Researcher: A glutamate puts a negative charge beside a largely hydrophobic loop on our target, a bacterial DUF3303 domain-containing protein.

The target is: MTMRYMVIEKFKNGAGPVYERFNTHGRMMPLGLEYIDSWLTEDKTVCYQLMEAKDPDLFKAWTDKWADLVDFEIIPLATERKP

The starting 94-residue minibinder is: SKKHFSREELEKIAERIIGLIERLIPKAHPLAAENLRQILAEFEKRVKEDPDLREVLKRAAKLLKQYAEVFGAKEEPELREIYEELERILELLN

A model of the two together, with the target as the first chain:
Amino acid sequence: MTMRYMVIEKFKNGAGPVYERFNTHGRMMPLGLEYIDSWLTEDKTVCYQLMEAKDPDLFKAWTDKWADLVDFEIIPLATERKP
Amino acid sequence: SKKHFSREELEKIAERIIGLIERLIPKAHPLAAENLRQILAEFEKRVKEDPDLREVLKRAAKLLKQYAEVFGAKEEPELREIYEELERILELLN
Repeated sequence: MTMRYMVIEKFKNGAGPVYERFNTHGRMMPLGLEYIDSWLTEDKTVCYQLMEAKDPDLFKAWTDKWADLVDFEIIPLATERKP
Repeated sequence: SKKHFSREELEKIAERIIGLIERLIPKAHPLAAENLRQILAEFEKRVKEDPDLREVLKRAAKLLKQYAEVFGAKEEPELREIYEELERILELLN
């Protein structure tokens, strides 16, 4: 069963280094972890990123590639929709 | 309605995807190339083991499209060809 997560990405040294690595390498996601959409704060210091994963253990493999630049908080999202 | 595929048809699509990964690897920066090799290994494993092969193929194709786009599919003809083939695969599996 595929679950959704809100991933909060706090950029340790601003957006520049993150964009530089992203523009060169992409997100570097493993198979099984899917990017859906994201929203950057106006000051470009935090990104709220909606993701899907069948196996949440996949997040560590991905976040380890970014840990020098980004602090992550990974929040499971409810499967129940509000009325 | 959703198009039905036999296991054999899905395995042929898997072989197309493997070829595309192999073409992407030499175009990638070393760190991304290593990620693509890991993706290839995991993909081949899931093709053999996962009961929902169609979903495995769709997720792989979506992921590889993102790699192709970042590597320069808008500017490089070979990368654009790979990107477009992945789009055709996704449309076929839709």

How do they meet?

Modeller: All structures here are model-generated, and their binding effects are predicted, not measured. Arg59 and Lys62 on binder helix 3 form salt bridges with that glutamate, Glu34, on a target strand. Helices 2 and 3 also cover target His25, Met28 and Leu31.

Researcher: What does mutating the binder's arginine 59 to tyrosine do?

Modeller: The mutant ranks worse. Tyrosine cannot keep the salt bridge to target Glu34, but no reliable pose emerges, so the cause is uncertain.

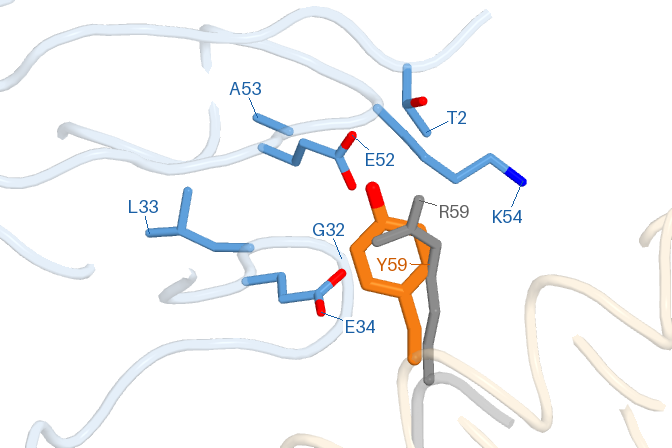
Arginine 59 to tyrosine, with the old side chain gray, the new one orange, and target residues including Glu34 and Glu52 blue. These views use one predicted model apiece and draw its polar contacts as dashes; the description keeps to bonds found in a majority of the models.

Researcher: And valine 70 to asparagine with phenylalanine 71 to leucine?

Modeller: Predicted binding is about the same. On helix 3, position 70 keeps target Gly26 but loses His25, while neither residue at 71 makes a stable contact. The start remains the running best.

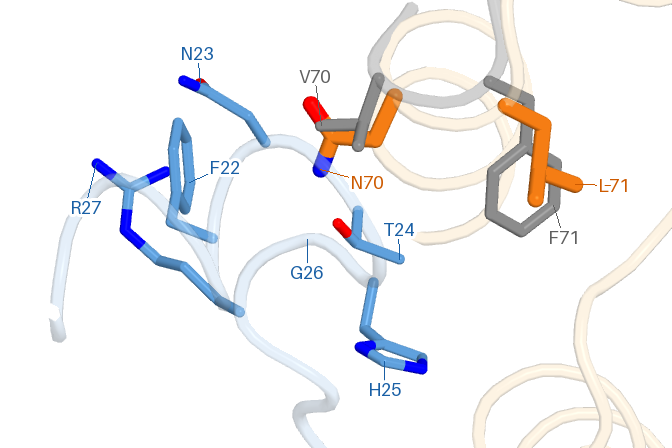
Valine 70 to asparagine and phenylalanine 71 to leucine, near target His25 and Gly26.

Researcher: On helix 2, glutamine 38 to glutamate with glutamate 42 to tryptophan?

Modeller: That pair is predicted to diminish binding. The original residues graze target Lys65 and rest against target Leu31, respectively. The mutant's placement is uncertain, and neither mutation can be singled out.

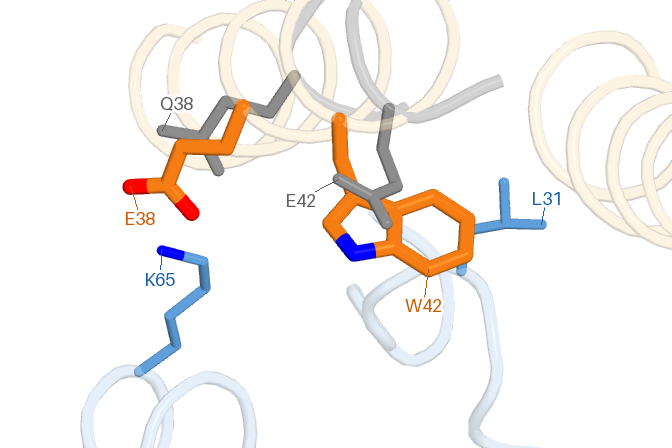
Glutamine 38 to glutamate and glutamate 42 to tryptophan, with target Leu31 and Lys65.

Researcher: What about arginine 59 to histidine?

Modeller: It ranks about level and is not kept. Histidine only brushes target Leu31 and Glu34, and binder Tyr67 loses its hydrogen bond to the target's Met29 backbone. The salt bridge from 59 therefore seems dispensable.

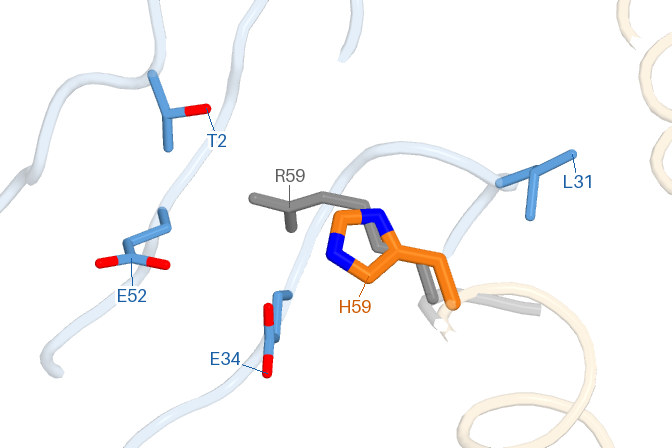
Arginine 59 to histidine, beside target Leu31 and Glu34.

Researcher: Binder leucine 31 to glutamate, together with arginine 59 to leucine?

Modeller: The modelled interface improves, making this the running best. On helix 2, Glu31 gives up packing against target Met28 but adds a hydrogen bond to His25. Leu59 trades the salt bridge for light contact, and binder Val70 gains target Phe22 and Asn23. The helices may sit more snugly, though either mutation could be responsible.

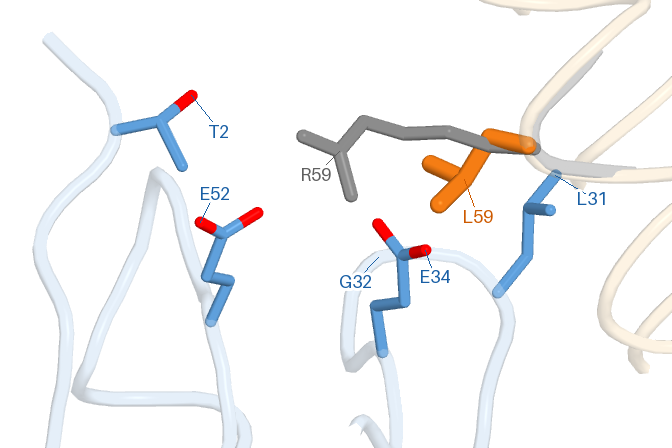
Arginine 59 to leucine, with target Leu31, Gly32 and Glu34.

Researcher: Alanine 32 to tyrosine and tyrosine 67 to methionine?

Modeller: This mutant ranks far worse and has no dependable pose. Binder Ala32 lies against target His25, where a ring may not fit, and methionine lacks the hydroxyl for bonding to the target's Met29 backbone. Either could matter.

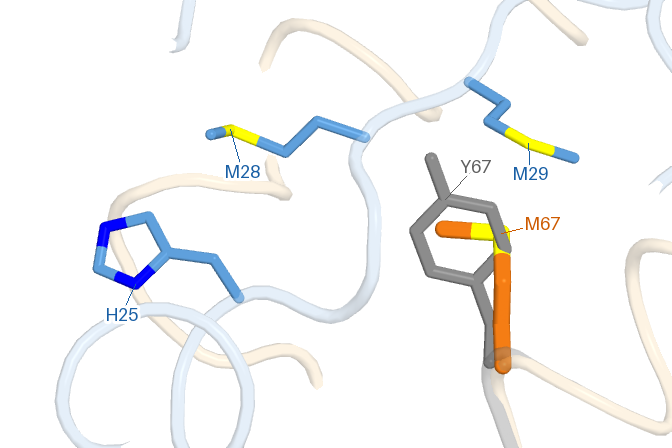
Tyrosine 67 to methionine, overlaid on the earlier pose near target His25, Met28 and Met29.

Researcher: Histidine 29 to leucine with asparagine 35 to tryptophan?

Modeller: The ranking hardly moves, so neither is kept. The binder's loop loses its hydrogen bond to target His25. On helix 2, Trp35 exchanges a bond to target Lys65 for bonds to the Met28 and Met29 backbone. Gains and losses may cancel.

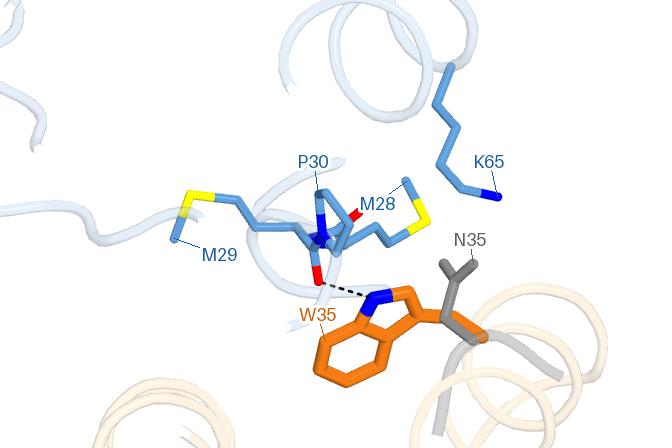
Asparagine 35 to tryptophan, with target Met28, Met29 and Lys65.

Researcher: Lysine 58 to arginine and leucine 63 to glutamine?

Modeller: Together they are predicted to boost binding greatly, and both join the running best. Arg58 forms a salt bridge with target Glu34, where lysine had no lasting contact. Gln63 replaces hydrophobic packing with a hydrogen bond to the target's Met29 backbone, which binder Asn35 now bonds too. Exposed loop backbone plausibly suits amide partners, though the two mutations' shares are unknown.

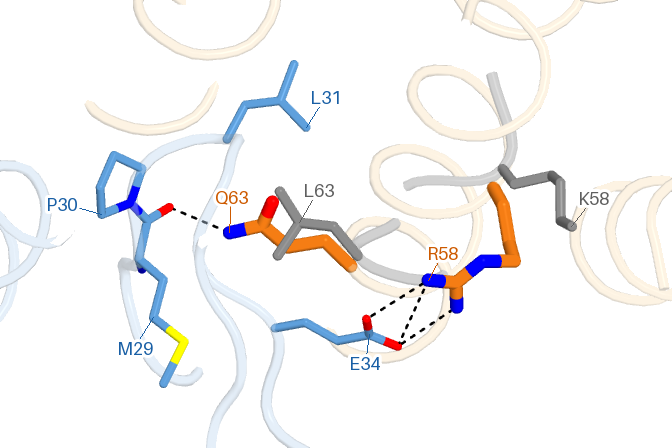
Lysine 58 to arginine and leucine 63 to glutamine, with target Met29, Leu31 and Glu34.

Researcher: What happens with lysine 62 to alanine?

Modeller: The modelled interface deteriorates sharply. Lysine lies along target Glu34, pairs with its charge and hydrogen-bonds to the Tyr35 backbone. Alanine does none of this, which probably explains the drop.

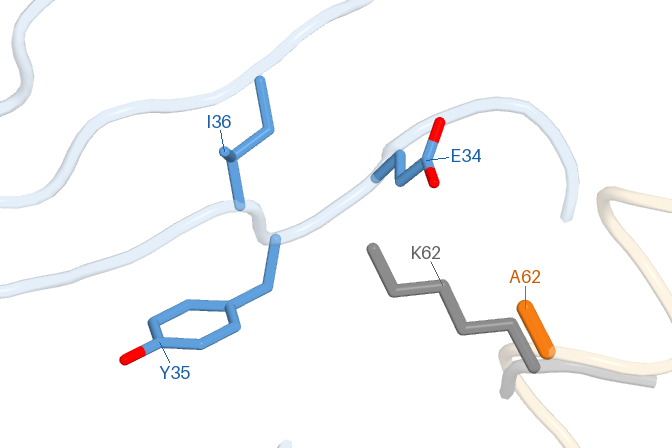
Lysine 62 to alanine, opposite target Glu34, Tyr35 and Ile36.

Researcher: Asparagine 35 to valine plus glutamine 66 to valine?

Modeller: They rank far worse, and the binder cannot be placed reliably. Gln66 only skims target Phe22 and Arg27, whereas Asn35 bonds to target Met29 and Lys65. Losing those bonds is a plausible but unproven cause.

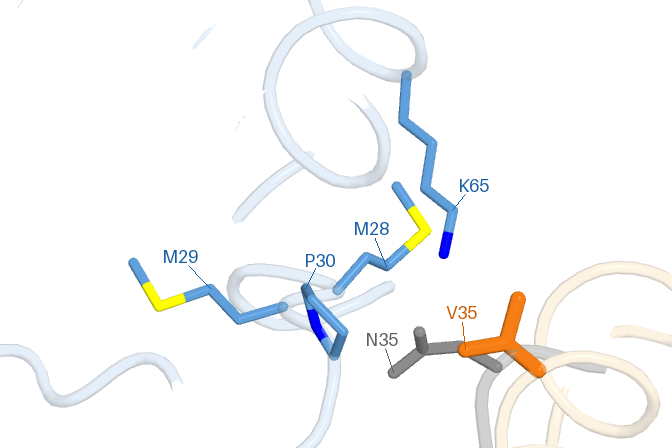
Asparagine 35 to valine, overlaid on the earlier pose near target Met28, Met29 and Lys65.

Researcher: And asparagine 35 to leucine with glutamate 42 to aspartate?

Modeller: These are predicted to diminish binding greatly. Leu35 still touches target Met28 but makes neither hydrogen bond, and the shorter Asp42 scarcely reaches target Leu31. Both losses may contribute.

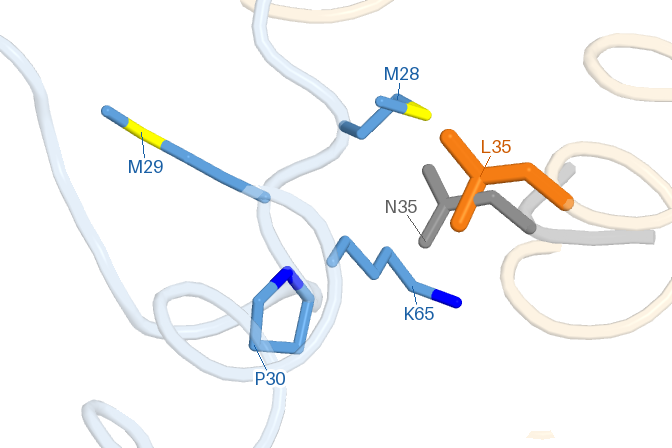
Asparagine 35 to leucine, beside target Met28, Met29 and Lys65.

Researcher: Phenylalanine 43 to tryptophan?

Modeller: It ranks far worse. Phenylalanine on helix 2 sits against target Leu31. The larger ring may not fit there, but there is no trustworthy pose to confirm that.

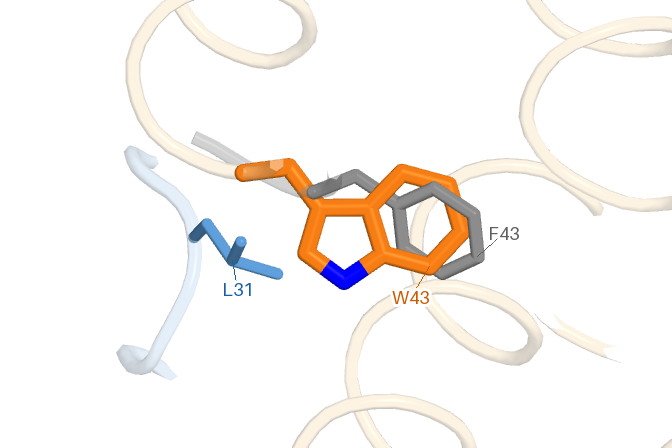
Phenylalanine 43 to tryptophan, next to target Leu31.

Researcher: Glutamate 31 to tyrosine with alanine 32 to serine?

Modeller: This also ranks far worse, with no settled pose. In the running best, Glu31 only grazes target His25 and Met28, while Ala32 nestles against His25. Crowding there is one possible reason.

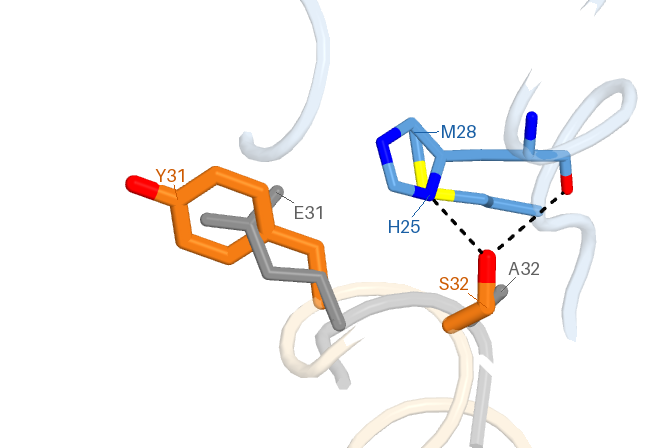
Glutamate 31 to tyrosine and alanine 32 to serine, with target His25 and Met28.

Researcher: Asparagine 35 to methionine and arginine 46 to valine?

Modeller: The modelled interface deteriorates badly. Met35 lies along target Met28 to Pro30 without asparagine's hydrogen bonds, position 46 loses target Leu31, and binder Lys62 loses its backbone bond. The added packing apparently cannot compensate.

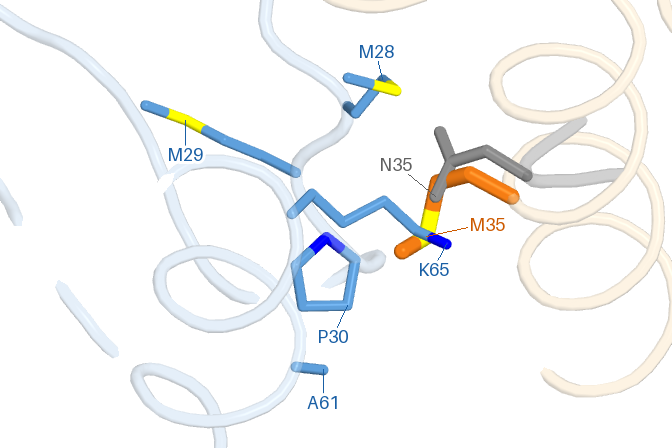
Asparagine 35 to methionine, with target Met28, Met29, Pro30 and Lys65.

Researcher: What about phenylalanine 71 to leucine alone?

Modeller: It is predicted to diminish binding. The ring's light contact with target Thr24 and His25 disappears, and binder Lys62 and Tyr67 lose their bonds to the target backbone. The ring may help position helix 3 in this design, although the earlier pair containing this mutation was neutral.

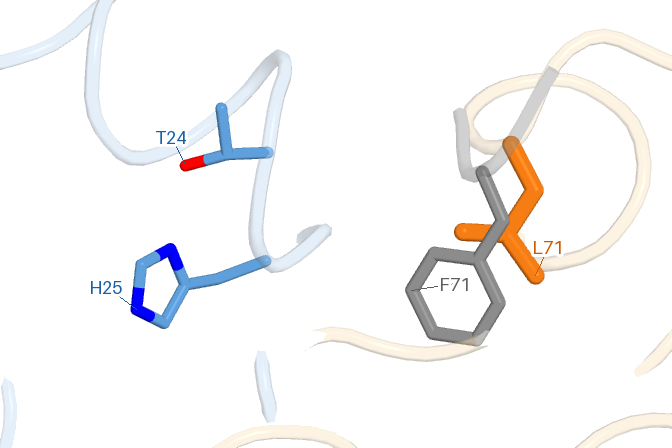
Phenylalanine 71 to leucine, near target Thr24 and His25.

Researcher: Tyrosine 67 to aspartate?

Modeller: This mutant ranks better and becomes the running best. Tyrosine's bonds to the target's Met28 and Met29 backbone vanish, and aspartate only brushes His25 and Gly26. Binder Gln63 gains packing against target Met29, but the contacts do not really explain the improvement.

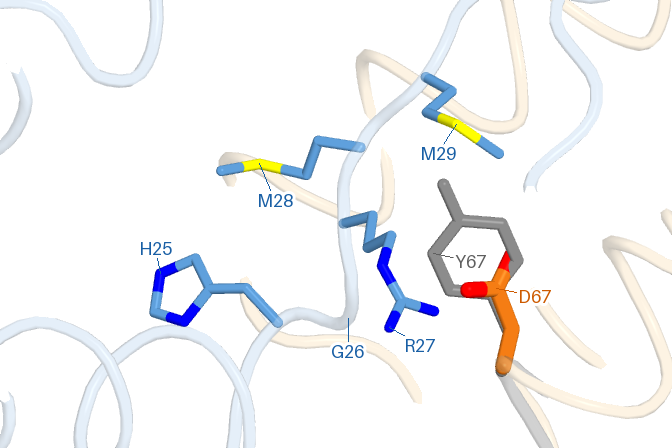
Tyrosine 67 to aspartate, with target His25 through Met29.

Researcher: Leucine 59 to phenylalanine?

Modeller: The modelled interface deteriorates greatly. Leucine rests on target Glu34, and the ring adds Thr2, Gly32 and Leu33. However, binder Lys62 loses its bond to the target's Tyr35 backbone, so the bulk may disturb a more valuable neighbour.

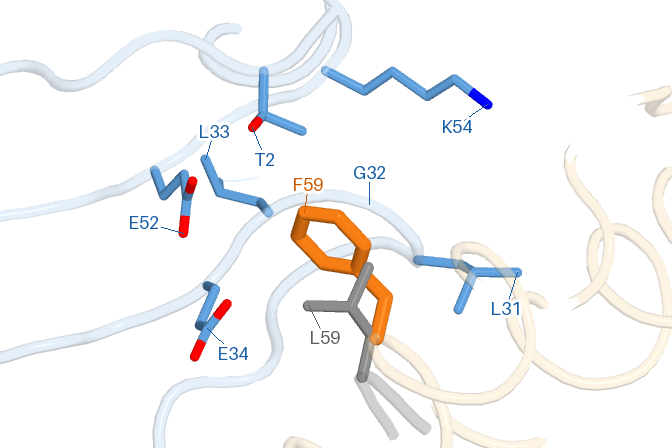
Leucine 59 to phenylalanine, among target Thr2, Gly32, Leu33 and Glu34.

Researcher: Asparagine 35 to isoleucine with glutamate 55 to phenylalanine?

Modeller: That combination ranks far worse. Phe55 removes a like charge near target Glu34, but binder Arg58 loses its salt bridge and Lys62 its backbone bond. Ile35 touches target Met28 and Lys65 without hydrogen bonding. Any relief from repulsion seems outweighed.

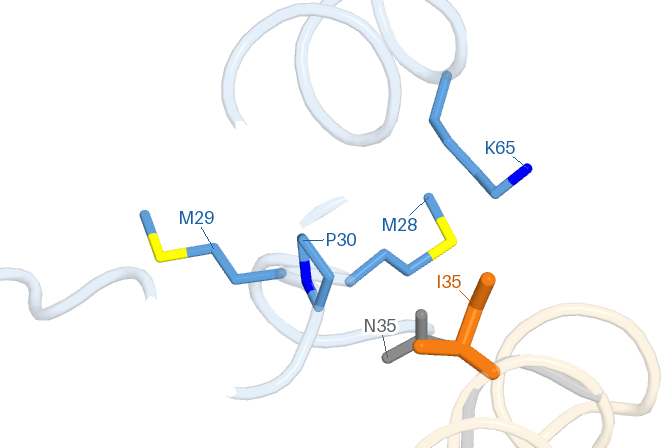
Asparagine 35 to isoleucine, near target Met28, Met29 and Lys65.

Researcher: Arginine 58 to lysine and leucine 59 to arginine?

Modeller: Restoring these starting residues is predicted to diminish binding sharply. Arg59 bridges to target Glu34 and Glu52, but Lys58 has no stable contact, and binder Lys62 loses its packing and backbone bond. Where the positive charge sits appears to matter.

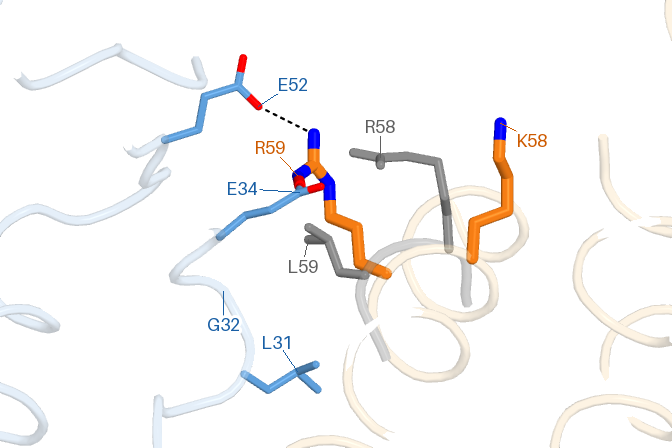
Arginine 58 to lysine and leucine 59 to arginine, with target Glu34 and Glu52.

Researcher: Which design is best overall?

Modeller: The one carrying leucine 31 to glutamate, lysine 58 to arginine, arginine 59 to leucine, leucine 63 to glutamine and tyrosine 67 to aspartate. It ranks far better than the start, with a confidently predicted interface.

Its sequence is: SKKHFSREELEKIAERIIGLIERLIPKAHPEAAENLRQILAEFEKRVKEDPDLREVLRLAAKQLKQDAEVFGAKEEPELREIYEELERILELLN

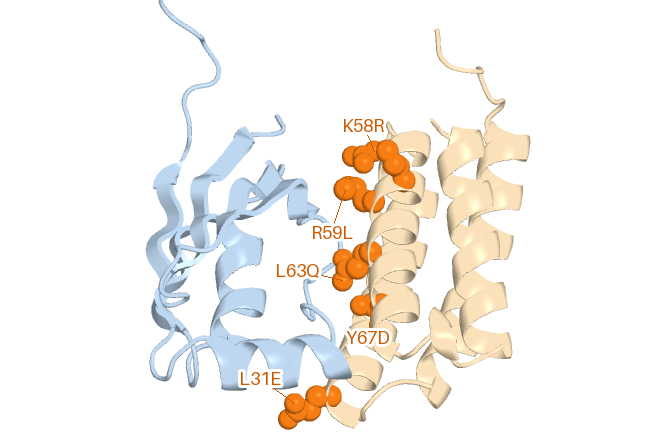
The final complex, with the target pale blue, the binder pale orange and side chains differing from the start as orange spheres.

Researcher: So what does this target want from a binder?

Modeller: The predictions favor long, positive side chains at binder positions 58 and 62 around target Glu34, with Lys62 also reaching the strand's backbone and leucine alongside at 59. They favor amides at 35 and 63 that hydrogen-bond to the target's Met29 backbone, though that evidence comes from paired mutations. Nonpolar contacts complete the site: binder Ala32 and Phe71 against target His25, Phe43 against target Leu31, and Val70 against target Phe22. Aspartate is preferred to tyrosine at 67.

They disfavor cutting back Lys62, putting phenylalanine or tyrosine at 59, and enlarging Phe43. Pairs that enlarge Ala32 or put an aliphatic side chain at 35 also rank far worse. In these models, extra packing seldom pays when it costs the hydrogen bonds made by binder Asn35 or Lys62.